Designing a helical minibinder against Mini-ribonuclease 3

The site on Mini-ribonuclease 3 from Bacillota posed a mixed chemical problem. Its helices presented small alanines and valines among long, positively charged arginines, and an adjoining loop exposed bare backbone. A binder had to cover the nonpolar patches while accommodating the polar groups around them.

Target sequence: MSELPSSLALAYLGDAVLEIYVRHRLVTAGPAPVRDLHRATAARVSAVAQAAVWDKLAPELTAEEAAVARRARNAHPAHAPRGARPEHHLSTALEAFLGYLYLRGEHERLATLLTGSGINFPKFFSQLRRRTNQPGIGR

The starting design was a helical minibinder of 66 residues: SARREAYRLALEASSRLVDAEERGDREAARELNEAVLAYDEALERGEPEEAWRRLVERLREVLRRN

A model of the two together, with the target as the first chain:
């Protein structure tokens, strides 16, 4: 079978992926005190906010993508307490899915799903001011 | 500009969203979250001035209510 990390390890990575997307949008939108940026980020990355993102995202997934997310949502991690709130299961599924896409280099897909812009995530770091003539090629 | 004003209002709406969630006000949180998402979508697409003006009006109304 594939050597993909566990669902929890994928969620660990996906948490950072979501965070960097959110922070990048806020920083480039205009000047703001860092305190306001922190609160604006908190508003967007909470378990409740991630569950809402999941509700919008789920209809847009391909069958393969939905299967990956469902597996992560339904995982019975040995250390996770039973009875975790529903939004935590959805945020784990969202984060694991995002981590999965990131590891596979699906950066245009990530941008499309999260922002609707098509901006390639790796180019985001290198192209804050300019775009190249050759768009990034995802995996 | 309308885009810059929408940004300021979206930051305020985001801060109020955090507060609404902390106090358990689900209706306020829902309305604020919808407005914040509308701003995020507009920012990613780079909307024209008219769309930013409409968003400013929407944000002001949501902030007045919450």
């Amino acid at each position: 079978m594939s050597e993909l990390p566990s669902s929890l390890a994928l969620a660990y990575l996906g948490d950072a992926v979501l965070e960097i997307y959110v922070r990048h949008r806020l920083v480039t939108a205009g000047p703001a005190p860092v305190r306001d940026l922190h609160r604006a980020t908190a508003a967007r990355v909470s378990a409740v906010a991630q569950a809402a993102v999941w509700d919008k995202l789920a209809p847009e997934l391909t069958a393969e993508e939905a299967a990956v997310a469902r597996r992560a949502r339904n995982a019975h991690p040995a250390h996770a307490p039973r009875g975790a709130r529903p939004e935590h299961h959805l945020s784990t599924a969202l984060e694991a899915f995002l981590g999965y896409l990131y590891l596979r280099g699906e950066h245009e897909r990530l941008a499309t799903l999260l922002t609707g812009s098509g901006i390639n995530f790796p180019k985001f770091f290198s192209q804050l001011r300019r775009r190249t003539n050759q768009p990034g090629i995802g995996r | 500009s309308a885009r810059r004003e929408a940004y300021r209002l979206a930051l305020e709406a985001s801060s109020r969203l955090v507060d609404a969630e902390e106090r358990g006000d689900r209706e306020a949180a829902r309305e604020l979250n919808e407005a914040v998402l509308a701003y995020d979508e507009a920012l990613e697409r780079g909307e024209p001035e008219e769309a930013w003006r409409r968003l400013v009006e929407r944000l002001r109304e949501v902030l007045r209510r919450n």

All structures and outcomes here came from computation, and no affinity was measured. Each round mutated the parent, meaning the best design up to that point. Mutations always refer to the binder.

1. R3->E and S15->W, both in helix 1, were together predicted to weaken binding. The binder shifted to a different pose. S15 had hydrogen-bonded to target R39, whereas W15 lay against target A52 and K56. E3 formed a salt bridge with target R85, where R3 had lacked a regular partner. The bulky indole may not have fitted the original arrangement, but the two effects could not be separated. Both mutations were dropped.

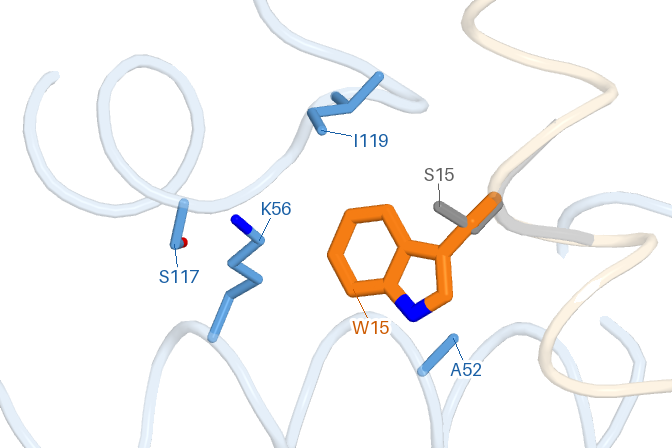
S15->W near target A52 and K56, with the parent overlaid on the variant's pose; in the close-ups the old side chain is gray, the new one orange and target residues blue. Only one of the repeated predictions is pictured each time, with dashes for its possible hydrogen bonds; the text goes by what most predictions agree on, which may be fewer bonds.

2. Y7->Q, in helix 1, was predicted to strengthen binding. The tyrosine had hydrogen-bonded to the backbone of target L26 and G30 and rested against A29, G30 and A32. Glutamine bonded to the backbone of G30 and P31 and stayed in contact with G30. Its flexible amide probably suited the exposed loop backbone better than a rigid phenol did. This variant became the parent.

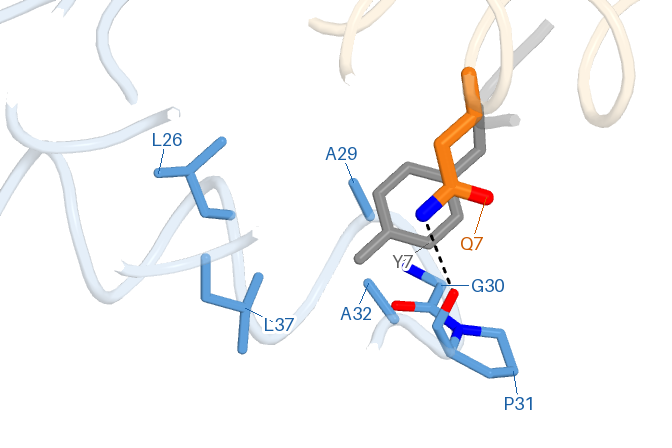
Y7->Q beside target L26, A29, G30, P31 and A32.

3. Predicted binding was essentially unchanged by E41->I, in helix 2. The glutamate had formed a salt bridge with target K56, and isoleucine found no lasting partner. That ion pair therefore seemed dispensable, as is common when charges remain exposed to water. The parent kept E41.

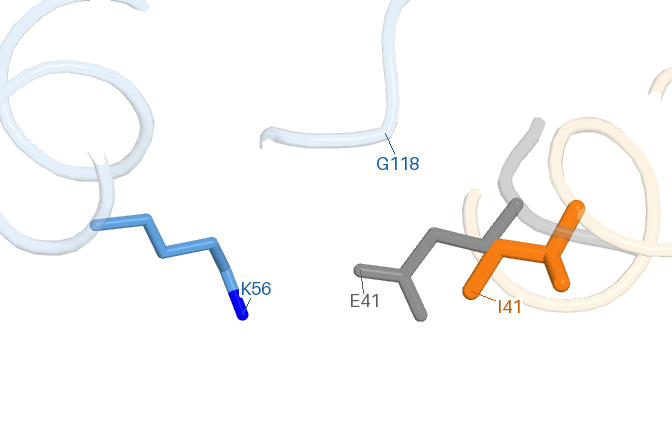
E41->I with target K56 and G118.

4. S14->Q, in helix 1, was predicted to weaken binding greatly. The serine had sat against target A40 while hydrogen-bonding to R44. With glutamine, the binder could not be placed reliably. Glutamine can also form hydrogen bonds, but it was probably too long for a spot so close to the target helix. S14 stayed.

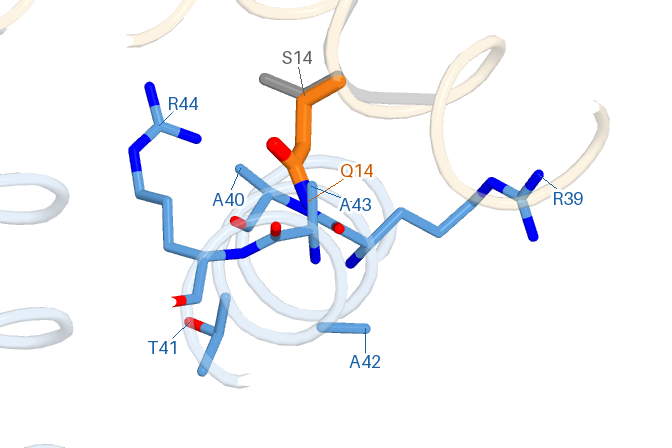
S14->Q near target A40 and R44, with the variant overlaid on the parent's pose.

5. With V18->W, also in helix 1, predicted binding weakened. Valine had nestled against target R39, A42 and A43. The tryptophan variant docked differently, with its ring among target V22, R25, R44 and I119. The shallow alanine patch apparently suited a compact side chain, and the new contacts did not make up for leaving it. The mutation was discarded.

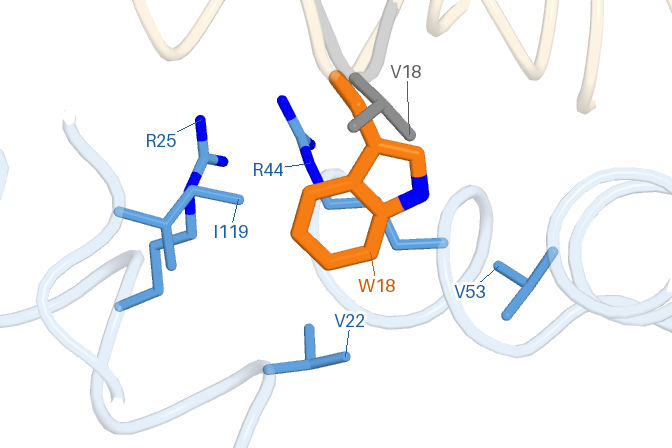
V18->W with target V22, R25, R44 and I119, the parent overlaid on the variant's pose.

6. The charge reversal E44->K, in helix 2, brought a large predicted weakening of binding. In this parent the glutamate lay against target N120, and the lysine variant yielded no trustworthy model of the complex. Losing that contact hardly explained the result. Repulsion between the added positive charge and the arginine-rich site was one possibility. The parent was retained.

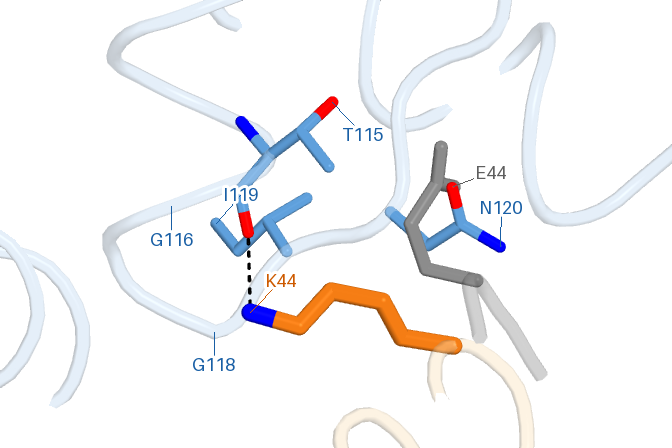
E44->K near target T115, G116 and N120.

7. N33->V, in helix 2, strengthened binding in the prediction. Asparagine had only grazed target A43, A49 and A52, whereas valine settled against A49. Elsewhere, binder R26 gained a salt bridge with target E87, and binder V36 came against target R44. A nonpolar side chain was a plausible match for alanine methyl groups, which offer an amide nothing to bond with. V33 joined Q7 in the new parent.

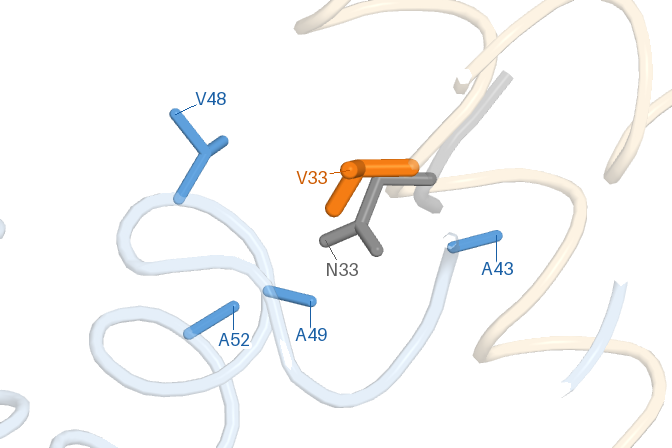
N33->V facing target A43, V48, A49 and A52.

8. S14->A was predicted to weaken binding sharply. Alanine preserved the contact with target A40 but could not hydrogen-bond to R44. Binder Q7 also lost its hold on target G30, and binder D40 no longer rested against target R25, although binder V33 reached target A52. Since the mutation removed only a hydroxyl, small size alone was evidently insufficient here. The hydrogen bond may have helped align the wider interface, and serine was kept.

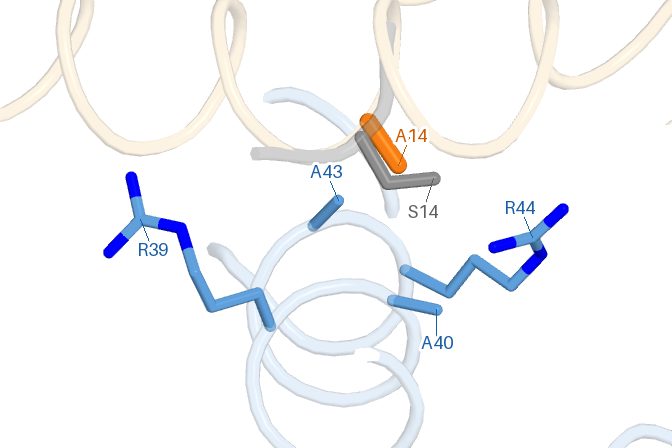
S14->A with target R39, A40, A43 and R44.

9. Combining S14->A with L43->P, in helix 2, also gave much weaker predicted binding. In the altered pose, A14 lay against target V48 and A49, away from the serine's partners A40 and R44. Binder L43 had covered target A29, while proline merely brushed R85. Proline lacks a backbone NH and tends to disrupt helices, but S14->A was damaging by itself, so the proline's share was unclear. Neither mutation was kept.

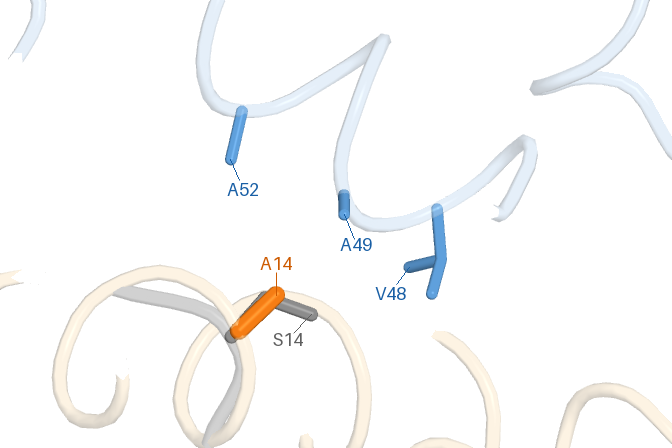
S14->A near target V48, A49 and A52, with the parent overlaid on the variant's pose.

10. A large weakening of binding was predicted for D40->N, in helix 2. The aspartate had lain against target R25 and formed salt bridges with R25 and R44. With asparagine, no dependable binding arrangement emerged. The two side chains are nearly the same size, which pointed to negative charge as the property needed between these arginines. D40 remained.

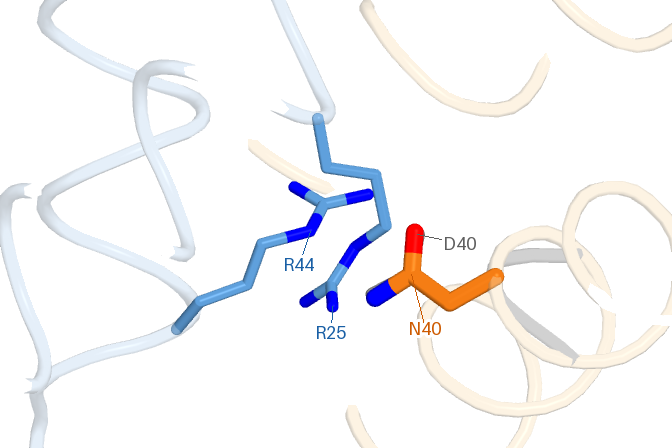
D40->N with target R25 and R44, the variant overlaid on the parent's pose.

11. S14->M was predicted to weaken binding severely. The serine's fit against target A40 and its hydrogen bond to R44 gave way to a complex whose geometry was uncertain. Methionine combined the likely faults of glutamine and alanine, being both long and without a hydroxyl. The parent stood.

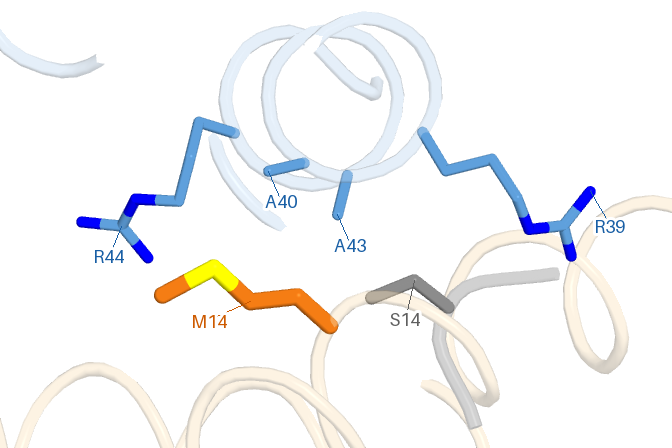
S14->M beside target A40, A43 and R44.

12. L37->I and E41->Q, both in helix 2, jointly weakened predicted binding. Leucine had covered target A52 and V53, but isoleucine leaned on K56. Q41 lost the salt bridge to K56 and only skimmed target G116, S117 and G118. Because round 3 had removed that bridge without penalty, the change of branching at position 37 was the likelier cause, though it was not tested alone. Both mutations were set aside.

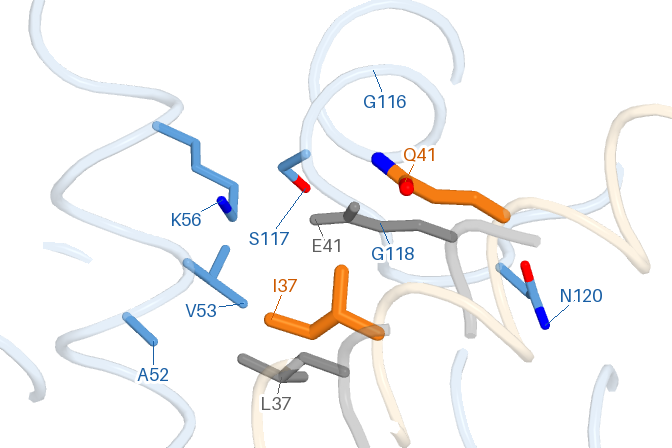
L37->I and E41->Q with target A52, V53, K56 and G116 to G118.

13. R4->E in helix 1, together with E44->M in helix 2, was predicted to strengthen binding. Position 4 had no persistent target contact before or after. In this parent, E44 had formed a salt bridge with target R25 and touched T115. Methionine spread across R25, L114, T115 and G116, suggesting that broader nonpolar contact could replace the ion pair. However, E4 might also have helped by removing positive charge near a basic site, so the credit could not be divided. Both were carried forward.

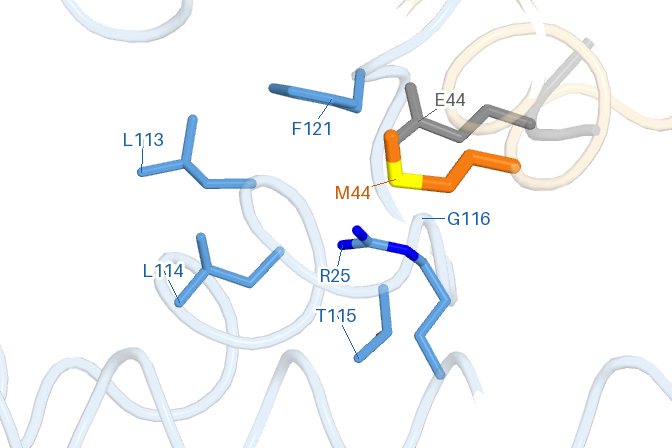
E44->M against target R25, L114, T115 and G116.

14. Predicted binding became far weaker with Q7->N and R45->Y. Asparagine, one methylene shorter than glutamine, lost the hydrogen bonds to the backbone of target G30 and P31 and made only glancing contact with the loop. In helix 2, Y45 grazed target G116, where R45 had been largely free. Binder L11 also moved from target D36 to A32. Insufficient reach at position 7 was a reasonable explanation, but the tyrosine could have contributed. The pair was dropped.

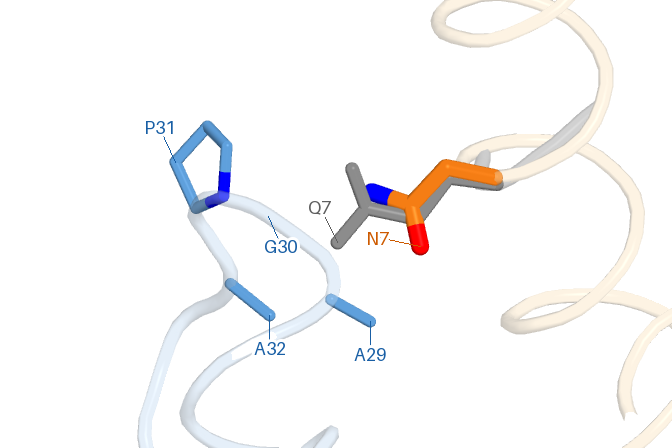
Q7->N beside target A29, G30, P31 and A32.

15. S15->Y was predicted to weaken binding. Tyrosine still lay against target R39, but exchanged the serine's hydrogen bonds to that residue for a bond to D36. Binder V33 gained contact with target A52, while binder Q7 lost its links to target G30 and P31. As with tryptophan in round 1, a large ring may have displaced helix 1. S15 was retained.

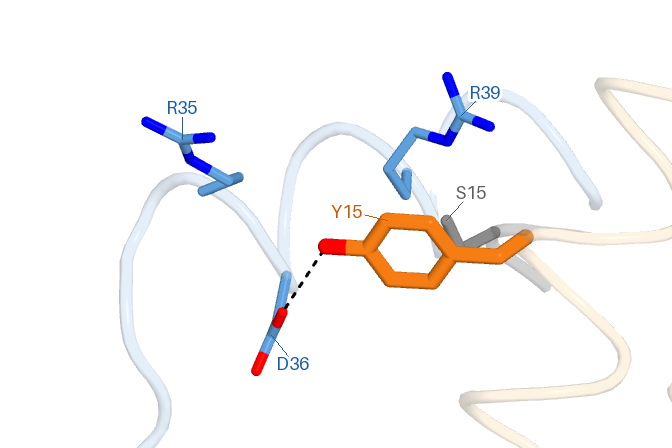
S15->Y with target R35, D36 and R39.

16. R26->Y, in helix 2, made no appreciable difference to predicted binding. Arginine had paired with target E87 while sitting close to the similarly charged R85. Tyrosine lay against target V48 and R85, and binder E21 gained contact with V48, but binder R30 now approached target R85. The gains and losses seemed to cancel, and the parent kept R26.

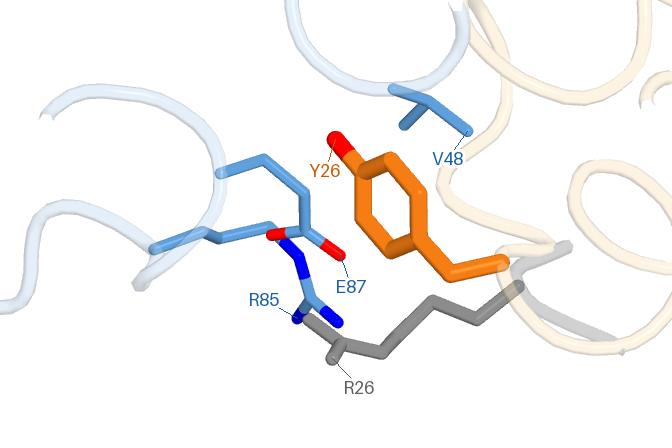
R26->Y among target V48, R85 and E87.

17. For Q7->I, the prediction was much weaker binding. Isoleucine could not reproduce the glutamine's hydrogen bonds to the backbone of target G30 and P31, and it scarcely reached A29. Binder V36 also lost contact with target R44. Taken with the tyrosine and asparagine variants, this suggested that the loop needed a hydrogen-bonding group with enough reach. Q7 stayed.

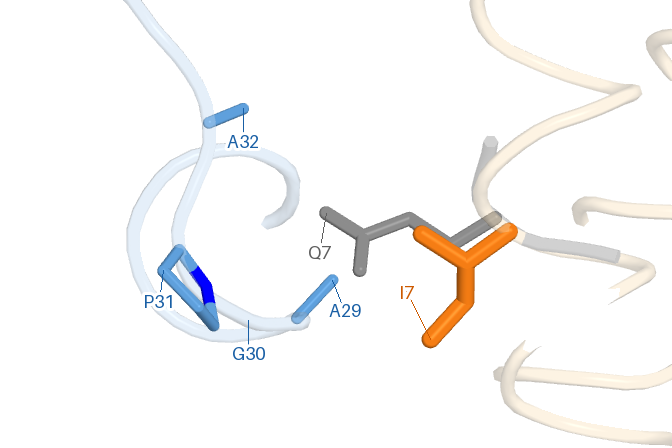
Q7->I near target A29, G30, P31 and A32.

18. S14->L weakened predicted binding by a wide margin. The binder took up another pose, with leucine against target A49 and I119 and the serine's contacts with A40 and R44 gone. Every replacement tried here had removed the hydroxyl, and all but alanine had added bulk, so the position appeared to require both small size and hydrogen bonding. The mutation was discarded.

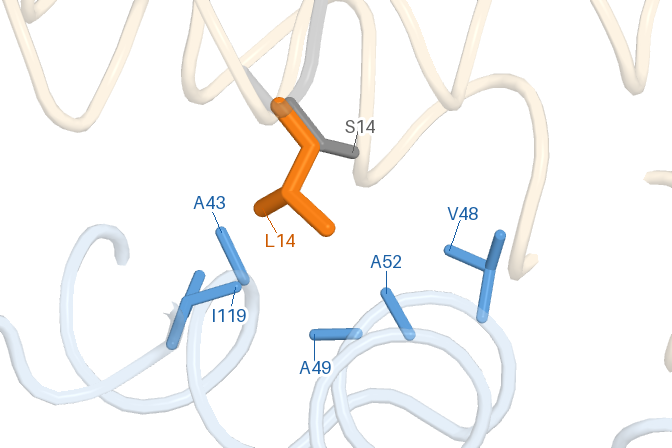
S14->L with target A49 and I119, the parent overlaid on the variant's pose.

The best design overall came from round 13 and carried R4->E, Y7->Q, N33->V and E44->M. It was predicted to bind far more strongly than the starting design, and its interface was modelled with confidence.

Final sequence: SAREEAQRLALEASSRLVDAEERGDREAARELVEAVLAYDEALMRGEPEEAWRRLVERLREVLRRN

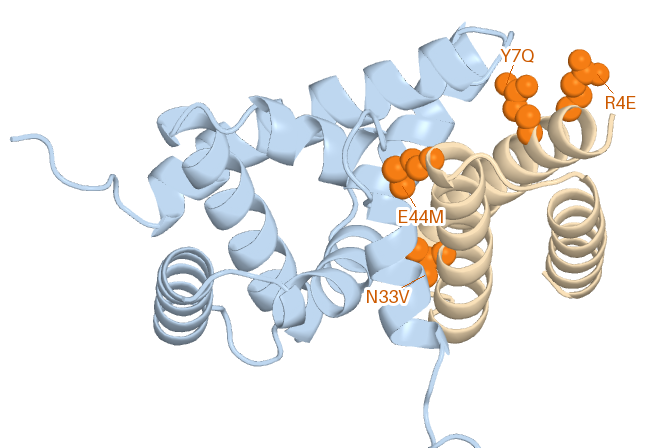
The final complex, with the target in pale blue, the binder in pale orange and side chains that differ from the start as orange spheres.

The predictions favored a binder that met the target's arginines with compact polar groups. The clearest requirements were serine at binder position 14, beside target A40 and R44, and a negative charge at position 40, between target R25 and R44. Serine was also preferred at position 15, where it joined binder D19 in holding target R39. At position 7, glutamine best matched the backbone of target G30 and P31.

Around these polar contacts, the models favored nonpolar side chains of moderate size: binder V18 on target A42 and A43, and binder V33 on target V48 and A49. Binder L37 on target A52 and V53, and binder M44 on target R25 and L114 to G116, fitted the same pattern, although the evidence for each came from paired mutations. The salt bridges from binder positions 26 and 41 appeared optional.

The predictions argued against any tested replacement of binder S14, large aromatic rings at positions 15 and 18, a short or nonpolar side chain at 7, loss of the charge at 40, and lysine at 44.